# Mutating a nanobody against an adenine methyltransferase domain

The target was an N6 adenine-specific DNA methyltransferase N-terminal domain-containing protein from Pseudomonadota.

Target sequence: MNQQSLSAFIWSVADLLRGDYKQSDYGKVILPFTVLRRLDCVLEPTKAAVLSELAEKETQGLNPEPFLLRKSKQSFYNQSPLDLPKLLGDPDNISHNLFTYVQGFSPAVRDVFERFEFQAQVERLAKAVLISTQK

Starting nanobody, numbered sequentially: QVQLQESGGGLVQAGGSLRLSCKASGIIFRSTLFTWYRQAPGKERELVALITEEGRTFTVDSVKGRFTISRDNVQNTVYLEMNNLKPEDTAVYYCNALDISTFEDYWGQGTQVTVSS

Backbone model:
């Protein structure tokens, strides 16, 4: 994933969502996809430790957030078991899985994707594919 | 206080070239992703190109091969080199900065590019 060009990554995700619609529609998700890819790359080295910590703290009935922040070694985390390789590897569920993945981020990051209106843009792209191609 | 100052716009004949600049102050430039947008009258603002804090770039297909985004981490400036300009490139061009470490974003005031036929 980290060795893939940014353009190739963006078009790989766009192709999974792609239907018969204009390049301008892709422009609305290019920035969010770029941010998503960057955040996934930054979190990758510690993701397994974060997921293990989440499972442990939930078993203990504790608020996991401060522990997840420490394990991620960043100012943010993602608690979804998904990552970008898994998203690209499950194309039939890409729209749902993108939503689930973004929901796994800590609050400040989720707010960025809300400001992007990311969920609405992904749903619009997915509906355009269904309508135009009837696949 | 964060400031983004775009410059380099103007009137140019079709086929001509312009270089837009976005000088940033009051931000941590090295942790910031930059995007150029444009907005033509009566149209939605659209992404044109972006460059990550690592220097990775993306350009939309309609301008690929004609526009190049770059950054100078010493001068804290982002550029959009525009070649072979077409009348449909006429728009106000905006610089956007997103700090990946704080998740705050900022907009410039825009610079007008007008391409005559």
């Amino acid at each position: 994933m980290n060795q893939q060009s940014l353009s190739a990554f963006i078009w790989s995700v766009a192709d999974l969502l792609r239907g018969d619609y204009k390049q301008s529609d892709y422009g609305k998700v290019i920035l969010p996809f770029t941010v998503l890819r960057r955040l996934d790359c930054v979190l990758e080295p510690t993701k397994a430790a974060v997921l293990s910590e989440l499972a442990e703290k939930e078993t203990q009935g504790l608020n996991p957030e401060p522990f997840l922040l420490r394990k991620s070694k960043q100012s943010f985390y993602n608690q979804s078991p998904l990552d970008l390789p898994k998203l690209l590897g499950d194309p039939d569920n890409i729209s749902h899985n993108l939503f689930t993945y973004v929901q796994g981020f800590s609050p400040a990051v989720r707010d960025v994707f809300e400001r992007f209106e990311f969920q609405a843009q992904v749903e619009r792209l997915a509906k355009a594919v269904l309508i135009s191609t009837q696949k | 206080q964060v400031q983004l100052q775009e410059s380099g716009g103007g009137l140019v004949q079709a086929g001509g070239s312009l270089r837009l600049s976005c000088k940033a102050s009051g931000i941590i430039f090295r942790s910031t992703l930059f995007t150029w947008y444009r907005q033509a009258p009566g149209k939605e603002r659209e992404l044109v190109a972006l460059i990550t804090e690592e220097g990775r770039t993306f350009t939309v297909d309609s301008v690929k091969g004609r526009f190049t985004i770059s950054r100078d981490n010493v001068q804290n400036t982002v550029y959009l080199e525009m070649n072979n300009l077409k009348p449909e490139d006429t728009a106000v061009y905006y610089c956007n900065a997103l700090d990946i470490s704080t998740f705050e974003d900022y907009w410039g005031q825009g610079t007008q590019v007008t391409v005559s036929s």

All structures here were modeled, so every effect on binding is a prediction rather than a measurement.

## Mutant 1

The starting nanobody, the first template, received glutamate in place of Leu33 (CDR1) and asparagine in place of Thr57 (CDR2). Leu33 had grazed the target's Leu31 and Thr34, and Thr57 its Ser7.

The predicted effect on binding was strongly negative. No reliable complex emerged. A charge beside a greasy surface may have been costly, though either mutation could have been responsible.

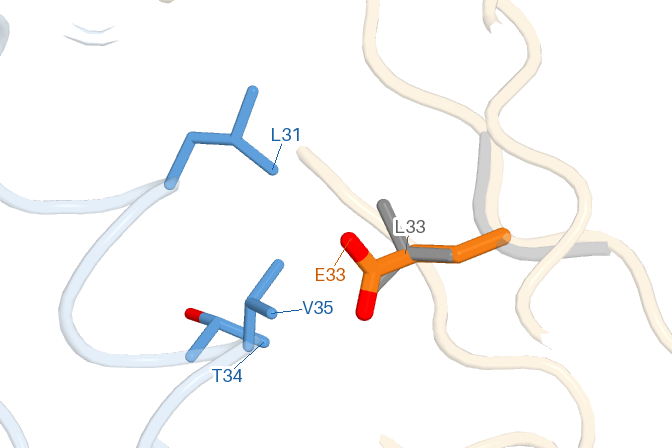
Glutamate in place of Leu33, overlaid on the template's pose near target Leu31, Thr34 and Val35, with the old side chain gray, the new one orange and the target blue. In every panel, a dashed line is a polar contact in that particular model; a bond that most other predictions lack is treated as absent in the text.

## Mutant 2

Isoleucine went in place of Thr35 (CDR1), which skimmed target Leu31, and asparagine in place of Phe58 (CDR2), which rested on target Ile10, Trp11 and Ile30.

The prediction was a large loss in affinity, with no convincing pose. A small polar amide would probably cover that hydrophobic patch poorly.

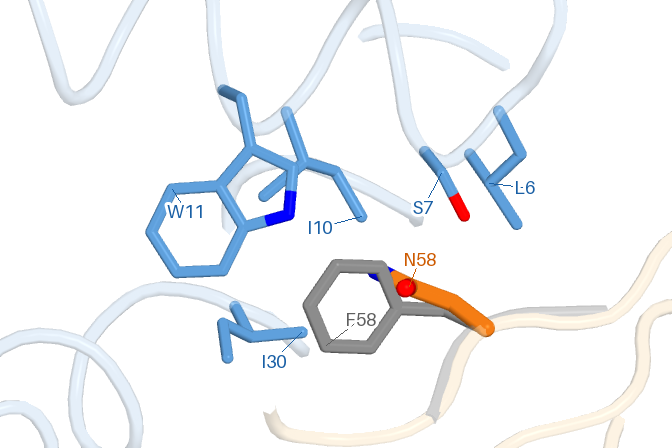
Asparagine in place of Phe58, overlaid on the template's pose near target Ile10, Trp11 and Ile30.

## Mutant 3

This mutant carried arginine in place of Leu50 (CDR2) and leucine in place of Phe103 (CDR3). Leu50 had leaned on target Thr34. Phe103 had nestled among target Leu39, Phe76, Val109 and Val112, its backbone hydrogen-bonded to Arg115.

The pair was expected to leave the nanobody far less able to bind. Its placement became uncertain, perhaps through a buried charge, an underfilled pocket or both.

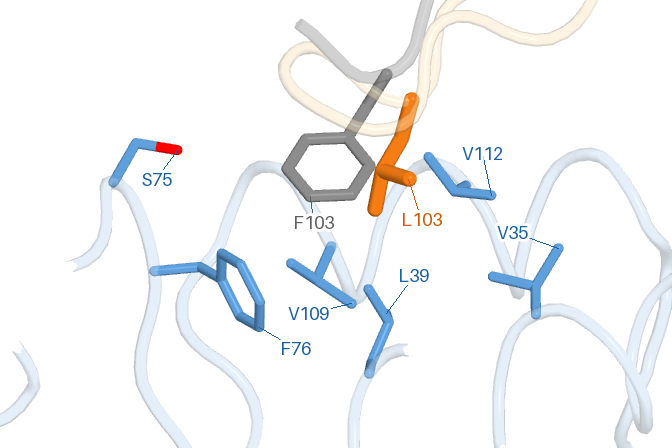
Leucine in place of Phe103, overlaid on the template's pose among target Leu39, Phe76, Val109 and Val112.

## Mutant 4

Leucine went in place of Thr52 (CDR2), which brushed target Thr34, and isoleucine in place of Phe103, the occupant of the hydrophobic pocket.

The mutant showed much poorer predicted binding and could not be docked with confidence. Isoleucine is greasy but lacks a broad, flat ring, which may have mattered.

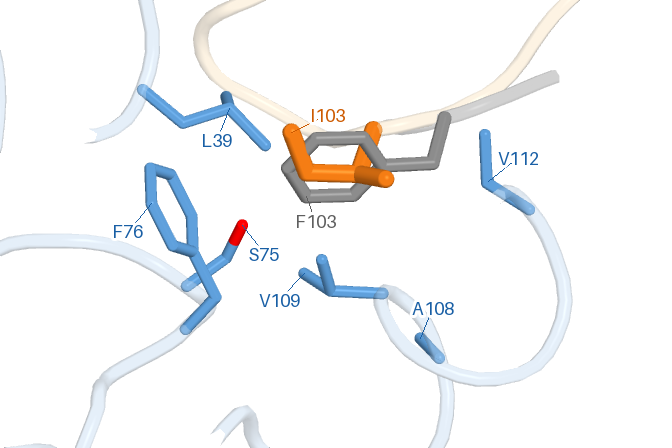
Isoleucine in place of Phe103, with target Leu39, Phe76, Val109 and Val112.

## Mutant 5

Here the nanobody took arginine in place of Leu50, glutamine in place of Glu54 and valine in place of Phe58. These CDR2 residues had met the target's Thr34, Arg38 and Trp11 patch, respectively, with Glu54 forming a salt bridge.

Together they badly hurt modeled binding, leaving no dependable pose. Lost packing and a lost charge pair were both plausible causes.

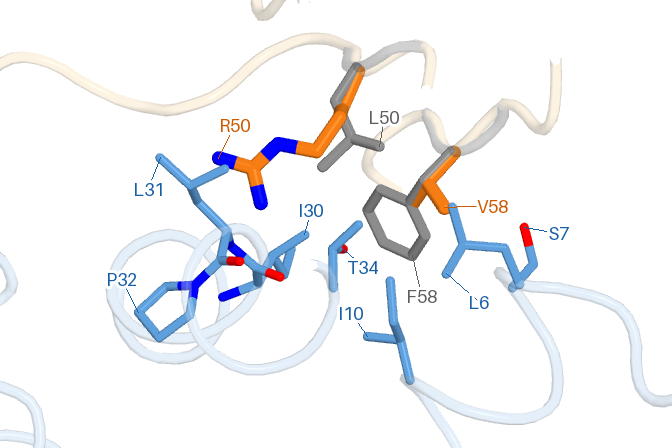
Valine in place of Phe58 and arginine in place of Leu50, overlaid on the template's pose near target Ile10, Ile30 and Thr34.

## Mutant 6

The only mutation was glycine in place of Arg56 (CDR2). The arginine had hydrogen-bonded to the backbone of target Asn2 while lying close to target Arg37.

In the model, the nanobody appeared far better at binding, and this mutant became the template. Glycine made no lasting contact. Relief from repulsion between two positive charges probably outweighed the lost hydrogen bond, though added loop flexibility might also have helped.

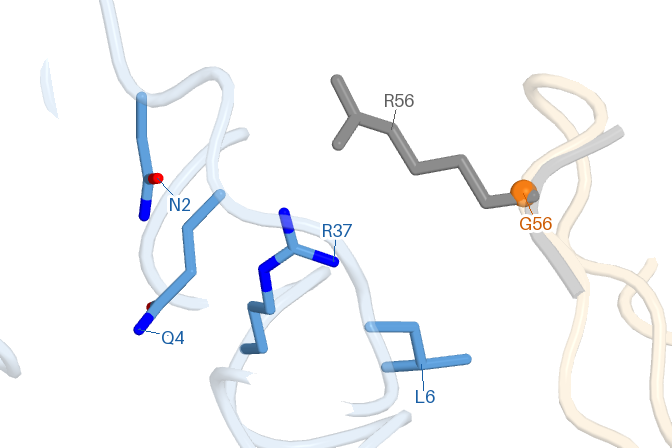
Glycine in place of Arg56, near target Asn2 and Arg37.

## Mutant 7

Aspartate went in place of Thr52, which now lay against target Arg38, and phenylalanine in place of Leu98 (CDR3), which only just reached target Val35, Val112 and Phe116.

The computed effect on binding was positive, and both mutations entered the template. Asp52 touched target Leu6 and Arg38 and formed a salt bridge with Arg37, while Phe98 packed against the residues leucine had skimmed. Elsewhere, the nanobody's Leu33 settled on target Val35, and its Glu46 reached target Gln23 and Ser24. Charge pairing and fuller packing could each have contributed.

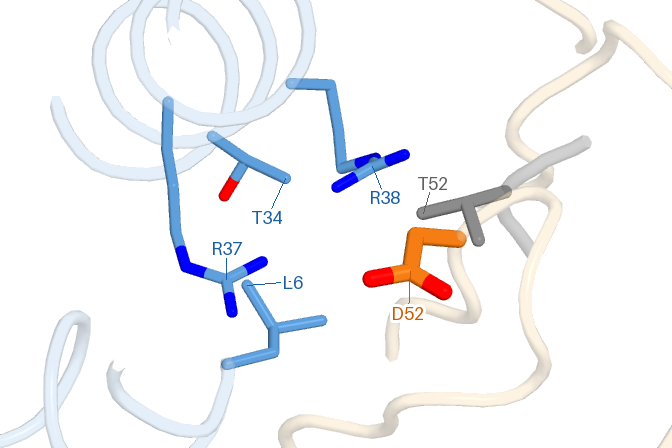
Aspartate in place of Thr52, with target Leu6, Arg37 and Arg38.

## Mutant 8

This mutant had tyrosine in place of Leu33, which sat against target Val35.

Predicted affinity fell steeply. Tyrosine touched more of the target, reaching Leu31, Thr34, Val35 and Arg38 and hydrogen-bonding to Thr34's backbone. However, the nanobody's Asp52 and Glu54 stopped packing against target Arg38, suggesting that the bulky ring disturbed its neighbors.

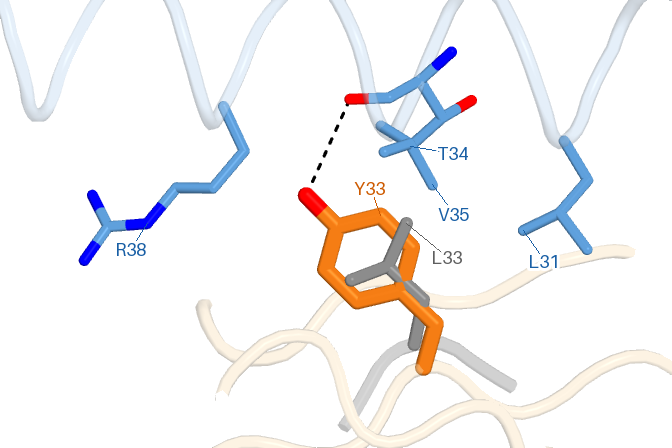
Tyrosine in place of Leu33, with target Leu31, Thr34, Val35 and Arg38.

## Mutant 9

Aspartate went in place of Thr57, which grazed target Leu6 and Ser7, and valine in place of Phe98, which covered target Val35, Val112 and Phe116.

The mutant was expected to bind about as well as the template, which was kept. Asp57 remained peripheral, Val98 shifted to target Leu31, and the nanobody's Phe58 lost touch with target Trp11. These contacts did not explain the even result.

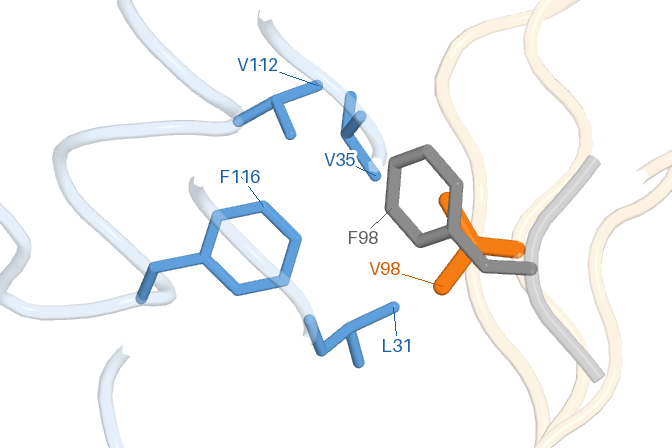
Valine in place of Phe98, with target Leu31, Val35, Val112 and Phe116.

## Mutant 10

Three mutations came together: phenylalanine in place of Leu50, arginine in place of Phe58 and isoleucine in place of Phe103. The old residues had contacted the target's Leu31 and Thr34, its Trp11 patch and its Phe76 pocket, respectively.

Modeled binding was far poorer, with no credible pose. Disturbing three packing sites at once was probably too much.

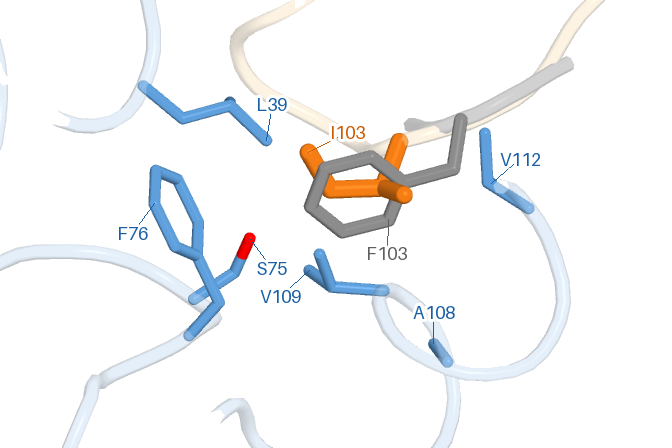
Isoleucine in place of Phe103, with target Phe76, Ala108, Val109 and Val112.

## Mutant 11

Lysine went in place of Asp52, which touched target Leu6 and Arg38 and paired with Arg37.

The mutation severely hurt predicted binding. Lysine lay against target Leu6 and Thr34, the salt bridge vanished, and the nanobody's Glu54 stopped packing on target Arg38. As with Arg56, a positive charge seemed ill-suited to this arginine-rich spot.

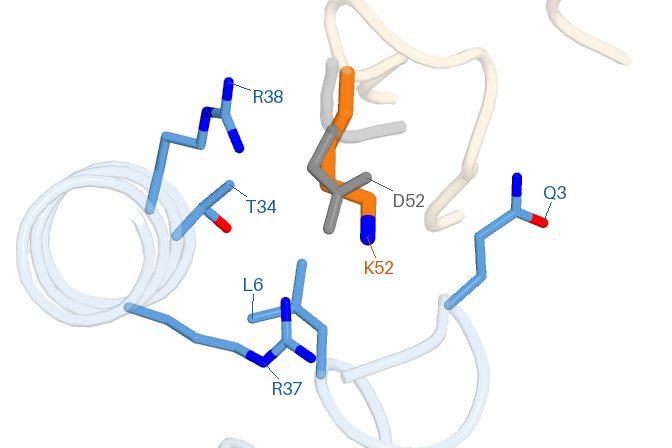
Lysine in place of Asp52, with target Leu6, Thr34, Arg37 and Arg38.

## Mutant 12

This mutant carried tryptophan in place of Phe98, whose ring met target Val35, Val112 and Phe116.

In the model, the nanobody appeared worse at binding. Tryptophan kept only Val35, and the nanobody's Leu33 lost its own contact with that residue. The double ring was probably too large for the site.

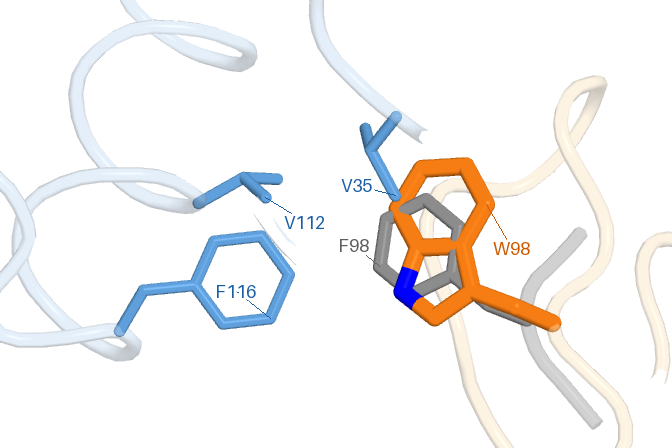
Tryptophan in place of Phe98, with target Val35, Val112 and Phe116.

## Mutant 13

Leucine went in place of Phe58, on the target's Trp11 patch, and histidine in place of Phe103, in its Phe76 pocket.

The expected effect on binding was sharply negative, and no trustworthy complex formed. Leucine kept the greasiness and histidine kept a ring, but at least one site apparently needed both qualities.

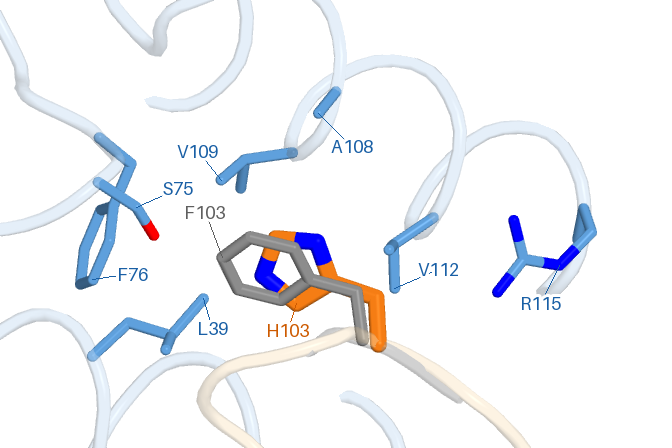
Histidine in place of Phe103, overlaid on the template's pose near target Phe76, Val109, Val112 and Arg115.

## Mutant 14

The nanobody received threonine in place of Ile28 (CDR1), isoleucine in place of Leu33 and aspartate in place of Glu53 (CDR2). Ile28 had made no steady contact, Leu33 had touched target Val35, and Glu53 had formed a salt bridge with target Arg38.

The prediction was a gain in affinity, making this the template. Thr28 stayed clear of the target, Ile33 contacted both Thr34 and Val35, and Asp53 preserved the salt bridge. A snugger fit was plausible, but no single mutation could be credited.

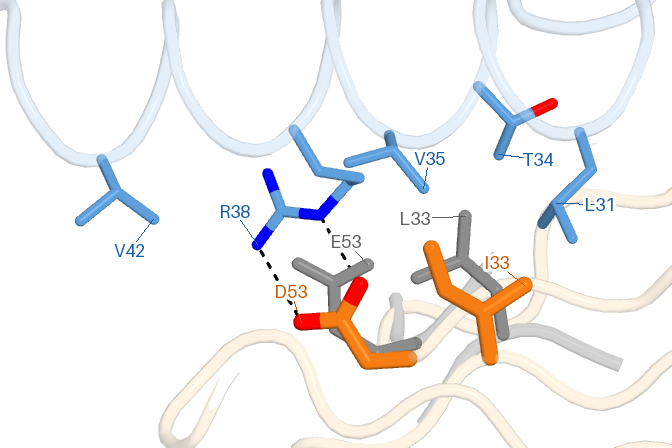
Isoleucine in place of Leu33 and aspartate in place of Glu53, with target Thr34, Val35 and Arg38.

## Mutant 15

Glycine went in place of Leu50, which rested on target Leu31 and Thr34, and phenylalanine in place of Asp53, a partner of target Arg38.

The mutant was predicted to be much less able to bind and had no well-defined pose. It likely suffered from a cavity, a missing salt bridge or both.

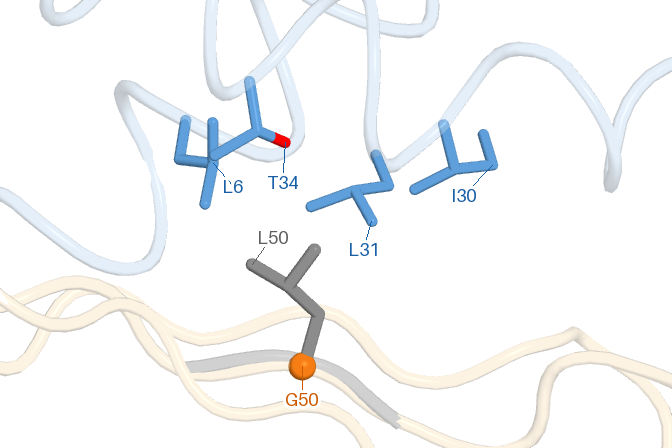
Glycine in place of Leu50, overlaid on the template's pose near target Leu31 and Thr34.

## What this target wants

Mutant 14 was the best design, with a confidently modeled interface and far better predicted binding than the start. It carried the mutations Thr28, Ile33, Asp52, Asp53, Gly56 and Phe98.

Final sequence: QVQLQESGGGLVQAGGSLRLSCKASGITFRSTIFTWYRQAPGKERELVALIDDEGGTFTVDSVKGRFTISRDNVQNTVYLEMNNLKPEDTAVYYCNAFDISTFEDYWGQGTQVTVSS

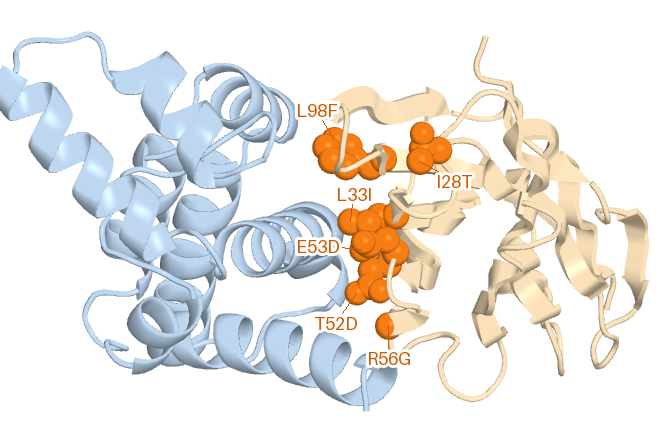
The final complex, with the target pale blue, the nanobody pale orange and the side chains changed from the start as orange spheres.

The predictions favored acidic residues at nanobody positions 52 to 54, all against target Arg38 in the final model, and glycine over arginine at 56. At the edges, the nanobody's Glu44 and Asp105 paired with target Lys28 and Arg115.

They also favored hydrophobic packing, with Phe58 on the target's Trp11 patch, Phe103 in its Phe76 pocket and Leu50 on its Leu31 and Thr34. Every mutant that altered one of these three lost its pose, although none was changed alone. Position 33 suited a medium-sized aliphatic side chain, and 98 suited phenylalanine, with valine tolerated alongside Asp57.

The models argued most directly against positive charges near target Arg37 and Arg38, and against oversized rings at nanobody positions 33 and 98.